Scientist: The target is a MarR family winged helix-turn-helix transcriptional regulator from Novosphingobium: MHQRLCVCTTMRRATRALTRAYDEALAPFGITVQQFAILRDIQRAGTIPLPRLAEGLVMDRTSLYRALPPLEREGLLVLESPSPRSRTATLTPAGQQRVQDANPAWEALQTRILGAMQPGEWDQMQSSADRLATQLSSGTL

The starting design is a 72-residue minibinder: QEFKTLDELLEYMEEHFDEFEAHPEPFDRAAERLLEKHGGGDDEDEDEADYKLFKAMRKLGRRKQARKAAAQ

The two are predicted to dock like this:
């Protein structure tokens, strides 16, 4: 391809395509890739404060806080607020099962995507993306 | 639109619900900026702001669901 797109458009196009592909793979389990990531990170932590969950997911708190109530209503997690200073999320047994059921489909797509790349290509892309994000956040650019 | 406090932002989002739902990203960035004003020190101020945000987002989520149900 000889036409060059701006950096932002290029990244947005790849992100949208990835999100669509993962959402399609996870659709049989009734969750999006964002919901899967939320549930999986809670599962790995056990019980987790919501600001920490947002940080680990690289989500704005507003986005996370909007995404949690539907999962709670579906019975996949419990939100507890033992004080105004403490809000946590924990998976229910149904939420743990949902992650377990969905994980093979997620892994299969992950493997197919990485397998379509040359050896080391993803590692290089990830390093470049991480470096760019750091430079922009620090004001180095 | 710049907001000086979290309360100003949340009031605006509630009053302009359709604008927020159509284009949430500027509001998300504004909320993060205002939360960072409280971060890095006093856990009381940060926790209170975060709790206020959590309650507001849940309220707006319920409003969205009620609107979706009424449209059916």
């Amino acid at each position: 391809m000889h036409q060059r797109l701006c950096v932002c458009t290029t990244m947005r196009r790849a992100t949208r395509a990835l999100t669509r592909a993962y959402d399609e793979a996870l659709a049989p389990f009734g969750i999006t890739v964002q919901q899967f990531a939320i549930l999986r990170d809670i599962q790995r932590a056990g019980t987790i404060p919501l600001p920490r969950l947002a940080e680990g997911l690289v989500m704005d708190r507003t986005s996370l806080y909007r995404a949690l109530p539907p999962l709670e209503r579906e019975g996949l997690l419990v939100l507890e607020s033992p004080s105004p200073r403490s809000r946590t999320a924990t998976l229910t047994p149904a939420g743990q099962q949902r992650v377990q059921d969905a994980n093979p489909a997620w892994e299969a797509l992950q493997t197919r995507i990485l397998g379509a790349m040359q050896p080391g290509e993803w590692d290089q892309m990830q390093s470049s993306a991480d470096r760019l994000a750091t430079q922009l956040s620090s004001g180095t650019l | 639109q710049e907001f000086k406090t979290l309360d100003e932002l949340l009031e605006y989002m509630e009053e302009h619900f359709d604008e927020f739902e159509a284009h949430p990203e500027p509001f998300d960035r504004a909320a993060e900026r205002l939360l960072e004003k409280h971060g890095g020190g006093d856990d009381e101020d940060e926790d209170e702001a975060d709790y206020k945000l959590f309650k507001a987002m849940r309220k707006l989520g319920r409003r969205k669901q009620a609107r979706k149900a009424a449209a059916q």

How does it sit?

Colleague: Every structure and outcome here is computed, not measured. The binder's fourth helix lays Leu53, Phe54 and Met57 around target Tyr65, while its Asp50 pairs with target Arg61. From the third helix, Asp28 and Glu32 meet the target near Asp60.

Scientist: What do F20L and L53F do together?

Colleague: They are predicted to diminish binding. Binder Phe20 originally rests against target Arg66, and binder Leu53 against target Thr62 and Tyr65. The mutant cannot be placed reliably, and neither mutation can be blamed alone.

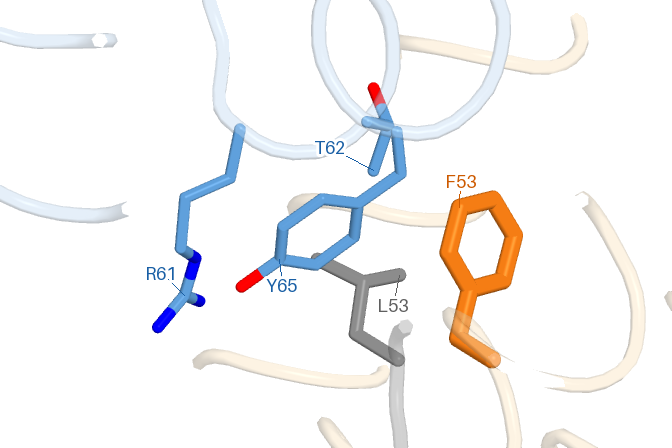
L53F near target Arg61, Thr62 and Tyr65, with the old side chain gray, the new one orange and target residues blue. Here and below, any dashes link polar atoms that lie close in one sampled model; the text counts only contacts that most of the models share.

Scientist: And D50M?

Colleague: The modelled interface deteriorates sharply. Binder Asp50 forms a salt bridge with target Arg61 and a hydrogen bond with target Tyr65. Methionine lacks the carboxylate behind both, which may explain why no dependable binding arrangement emerges.

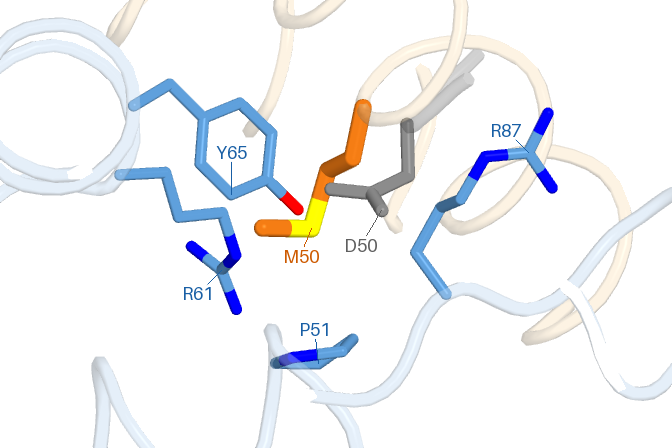
D50M among target Pro51, Arg61, Tyr65 and Arg87.

Scientist: What about reversing a charge with R63E?

Colleague: Predicted binding is essentially unchanged. Neither side chain at this fourth-helix position keeps a steady contact with the target.

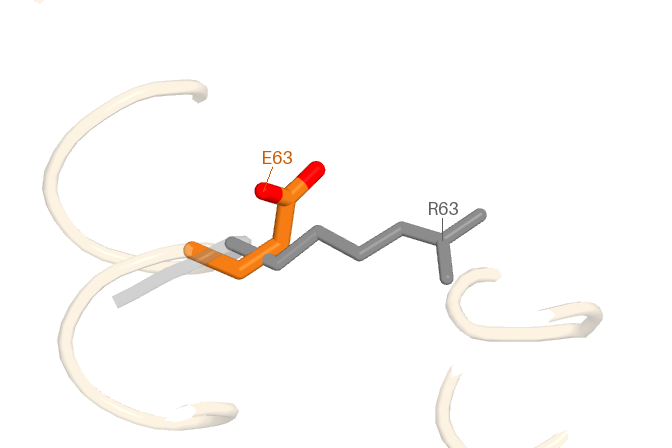
R63E, with no target residue close enough to draw.

Scientist: How does R58Q fare?

Colleague: The modelled interface holds about level. Binder Arg58 gives up its salt bridge to target Glu72, and glutamine only grazes target Pro69 and Leu79, so that bridge seems dispensable here.

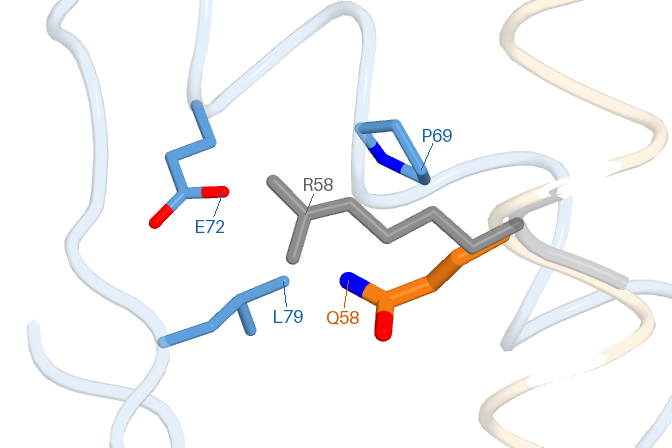
R58Q beside target Pro69, Glu72 and Leu79.

Scientist: What happens with M57D?

Colleague: This design is predicted to bind far more weakly, and its placement is uncertain. Binder Met57 nestles against target Thr62, Tyr65 and Arg66, where burying a short, charged side chain is probably costly. The starting design remains the running best.

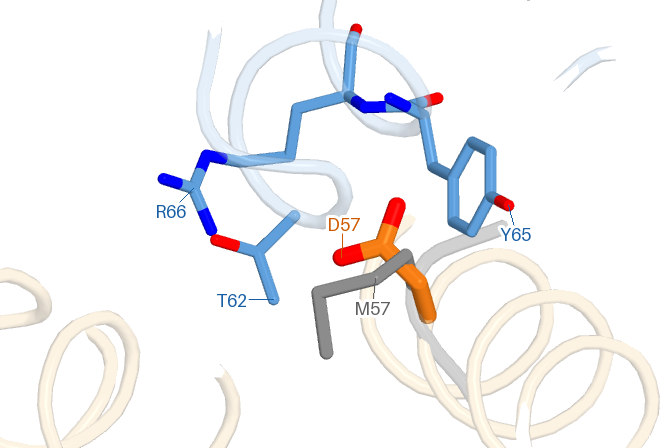
M57D facing target Thr62, Tyr65 and Arg66.

Scientist: And D47E with Q65I?

Colleague: The pair is predicted to boost binding, and both enter the running best. Binder Gln65 only brushes target Arg73, whereas isoleucine lies against target Pro69, Pro70 and Arg73. Earlier in the same helix, Glu47 touches target Arg85 less than aspartate does. The added nonpolar contact is a plausible cause, but neither mutation is tested alone.

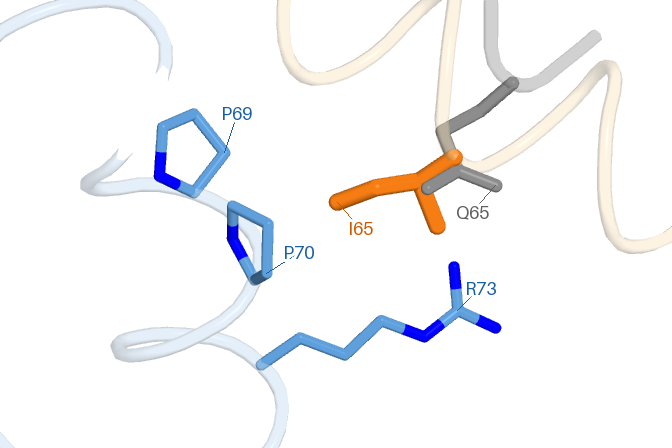
Q65I alongside target Pro69, Pro70 and Arg73.

Scientist: What does F20Y do in the second helix?

Colleague: It is predicted to diminish binding. Tyrosine keeps the contact with target Arg66 and adds a hydrogen bond to it. However, binder Met57 loses touch with that arginine, and binder Asp28 loses its hydrogen bond to target Ser63. Those losses may outweigh the gains here and elsewhere.

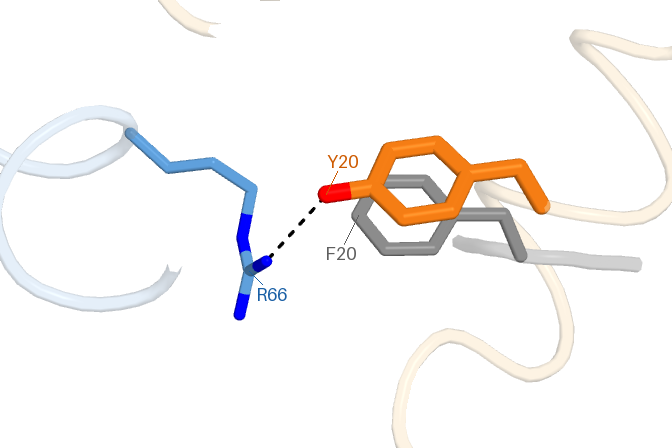
F20Y next to target Arg66.

Scientist: How about G61F?

Colleague: The modelled interface deteriorates. Binder Gly61 skims target Arg66 and Pro69, while phenylalanine covers target Pro69, Pro70 and Arg73. But binder Arg62 and Ile65 both lose contact with Pro69, suggesting that the ring displaces its fourth-helix neighbours.

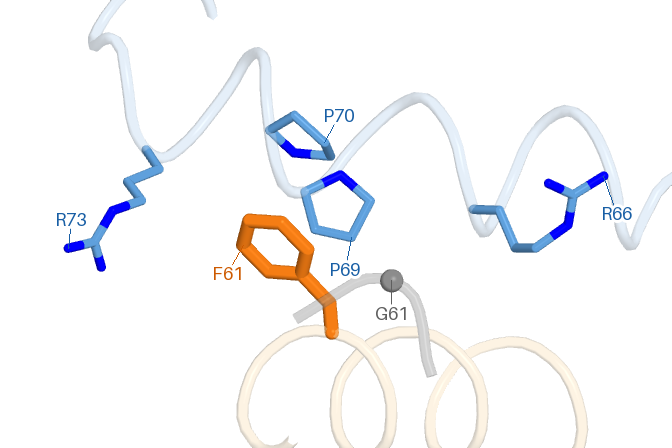
G61F near target Arg66, Pro69, Pro70 and Arg73.

Scientist: And E47I combined with D50Y?

Colleague: That design is predicted to bind much more weakly, with no trustworthy placement. Binder Glu47 has only a glancing contact with target Arg85 to lose, whereas binder Asp50 bonds to target Arg61 and Tyr65. The result echoes D50M, although E47I may contribute.

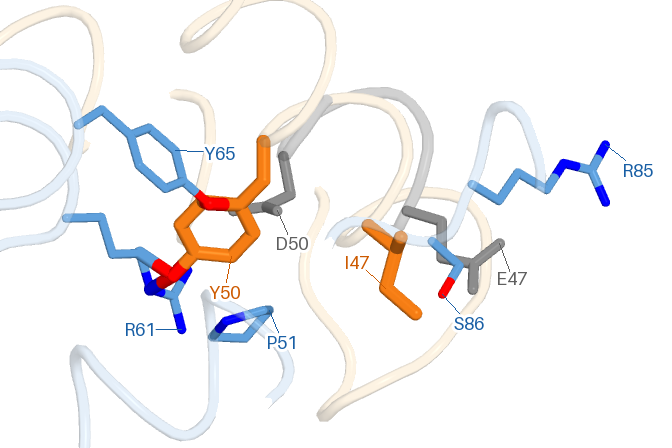
D50Y and E47I with target Pro51, Arg61, Tyr65, Arg85 and Ser86.

Scientist: What comes of E32Q?

Colleague: Predicted binding hardly moves. Binder Glu32 hydrogen-bonds to the backbone of target Arg61 but sits near the like charge of target Asp60. Glutamine makes no lasting contact, so losing the bond and relieving the repulsion may cancel.

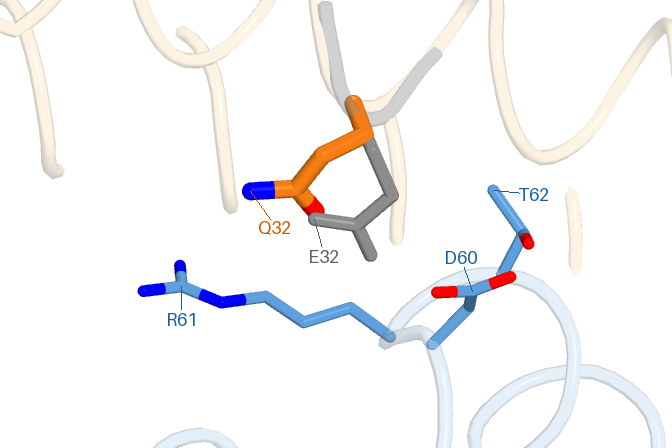
E32Q near target Asp60, Arg61 and Thr62.

Scientist: And D28S, on the same helix?

Colleague: The modelled interface fares about the same. Binder Asp28 hydrogen-bonds to target Thr62 and Ser63 and pairs with target Arg66; serine simply rests against Thr62. Binder Glu21 takes up a salt bridge to Arg66, perhaps compensating.

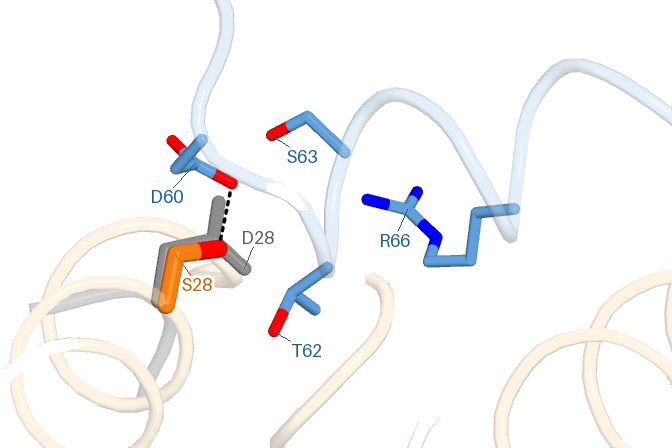
D28S among target Asp60, Thr62, Ser63 and Arg66.

Scientist: What does Y51W do?

Colleague: It is predicted to diminish binding. Binder Tyr51 lies against Arg85 and Arg87 in a target loop and hydrogen-bonds to the latter. Tryptophan retains only Arg85, so tyrosine's shape and hydroxyl probably suit this loop better. The running best still carries just D47E and Q65I.

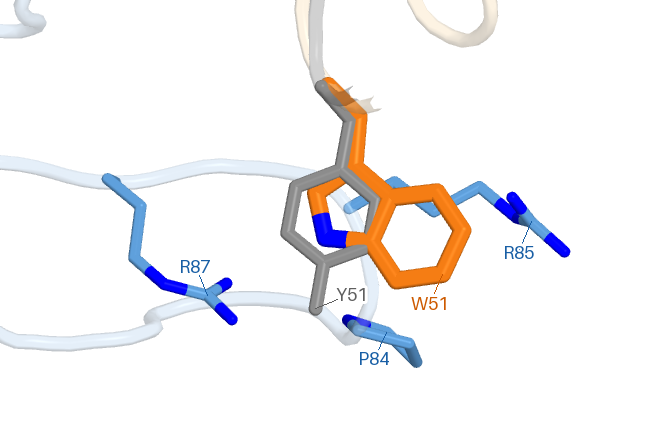
Y51W beside target Pro84, Arg85 and Arg87.

Scientist: How does M57Y turn out?

Colleague: The modelled interface improves, making this the running best. Tyrosine meets the same target residues as methionine: Thr62, Tyr65 and Arg66. Nearby contacts shift, with binder Pro24 replacing binder Phe20 against Arg66. Given the aspartate result, this site seems to prefer a large, uncharged side chain, and a ring may fill it better.

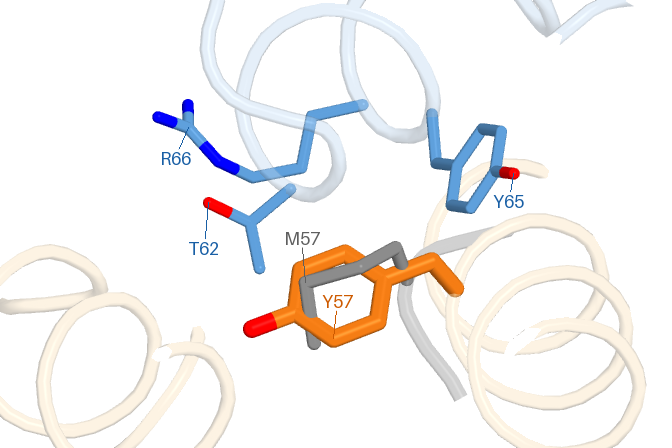
M57Y facing target Thr62, Tyr65 and Arg66.

Scientist: What about R62Q?

Colleague: Predicted binding stays much the same, so arginine remains. Binder Arg62 has a salt bridge to target Glu72, while glutamine only brushes that residue and target Pro69. As with R58Q, a single bridge to Glu72 appears to add little.

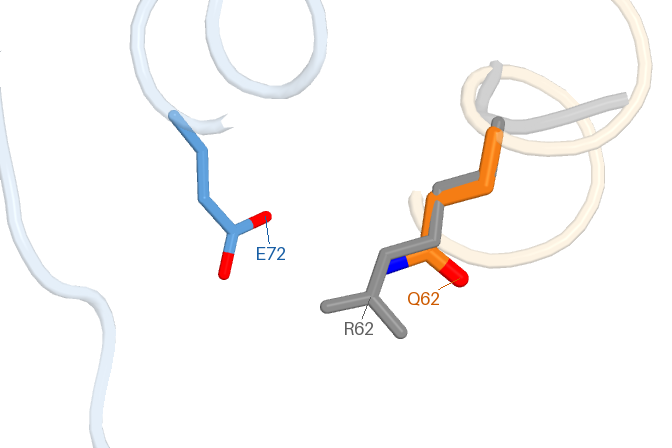
R62Q next to target Glu72.

Scientist: And F54W?

Colleague: This design is predicted to bind more tightly and becomes the running best. Binder Phe54 sits among target Leu50, Tyr65, Leu79, Ser81 and Arg87. Tryptophan also reaches target Leu68 and hydrogen-bonds to Ser81. Its larger ring probably fills this mostly hydrophobic pocket more fully while offering a polar NH group.

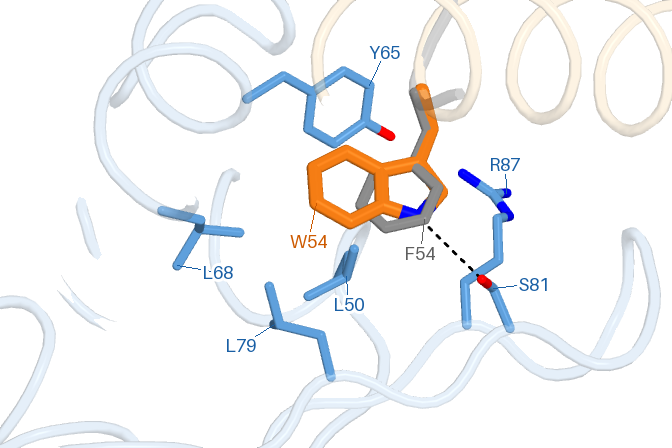
F54W among target Leu50, Tyr65, Leu68, Leu79, Ser81 and Arg87.

Scientist: What happens with E47F?

Colleague: The modelled interface is about as good as before, and the mutation is not kept. Binder Glu47 now has a salt bridge to target Arg85; phenylalanine instead leans on target Pro84 and Arg85. Binder Glu44 picks up the bridge, which may even out the exchange.

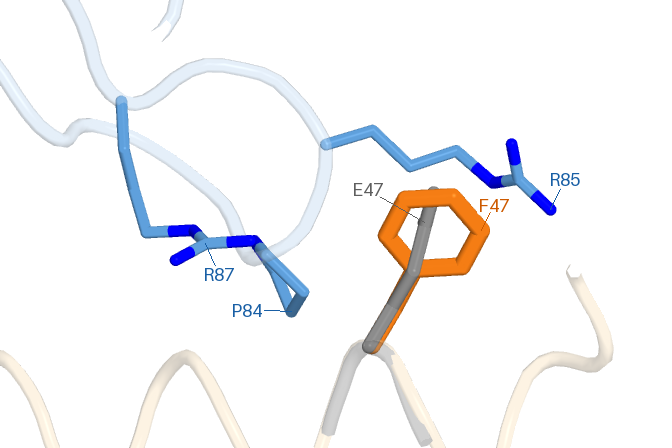
E47F beside target Pro84, Arg85 and Arg87.

Scientist: Which design is best overall?

Colleague: The one carrying D47E, F54W, M57Y and Q65I. It is predicted to bind far more tightly than the start, with a confidently modelled interface: QEFKTLDELLEYMEEHFDEFEAHPEPFDRAAERLLEKHGGGDDEDEEEADYKLWKAYRKLGRRKIARKAAAQ

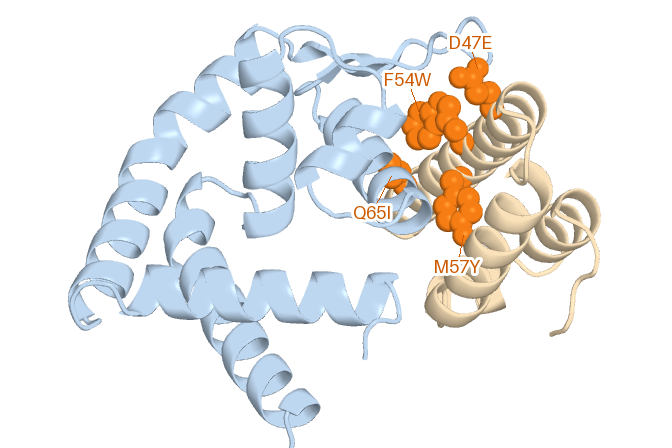
The whole final complex, with the target pale blue, the binder pale orange and side chains that differ from the start as orange spheres.

Scientist: So what does this target want from a binder?

Colleague: The predictions favor an interface carried by the binder's fourth helix. That means tryptophan at 54 in the target's leucine-lined pocket, tyrosine at 57 against target Thr62, Tyr65 and Arg66, aspartate at 50 for target Arg61 and Tyr65, and tyrosine at 51 along the loop bearing target Arg87. Isoleucine at 65 appears to suit target Pro69 and Pro70, though its evidence is shared with D47E.

Binder positions 28, 32, 47, 58, 62 and 63 each tolerate the single mutation tried, so several salt bridges look individually expendable. The predictions argue against removing the carboxylate at 50 or putting one at 57, and against tryptophan at 51, phenylalanine at 61, tyrosine at 20 and the F20L and L53F pair. Added bulk seems to pay only where the site has room for it.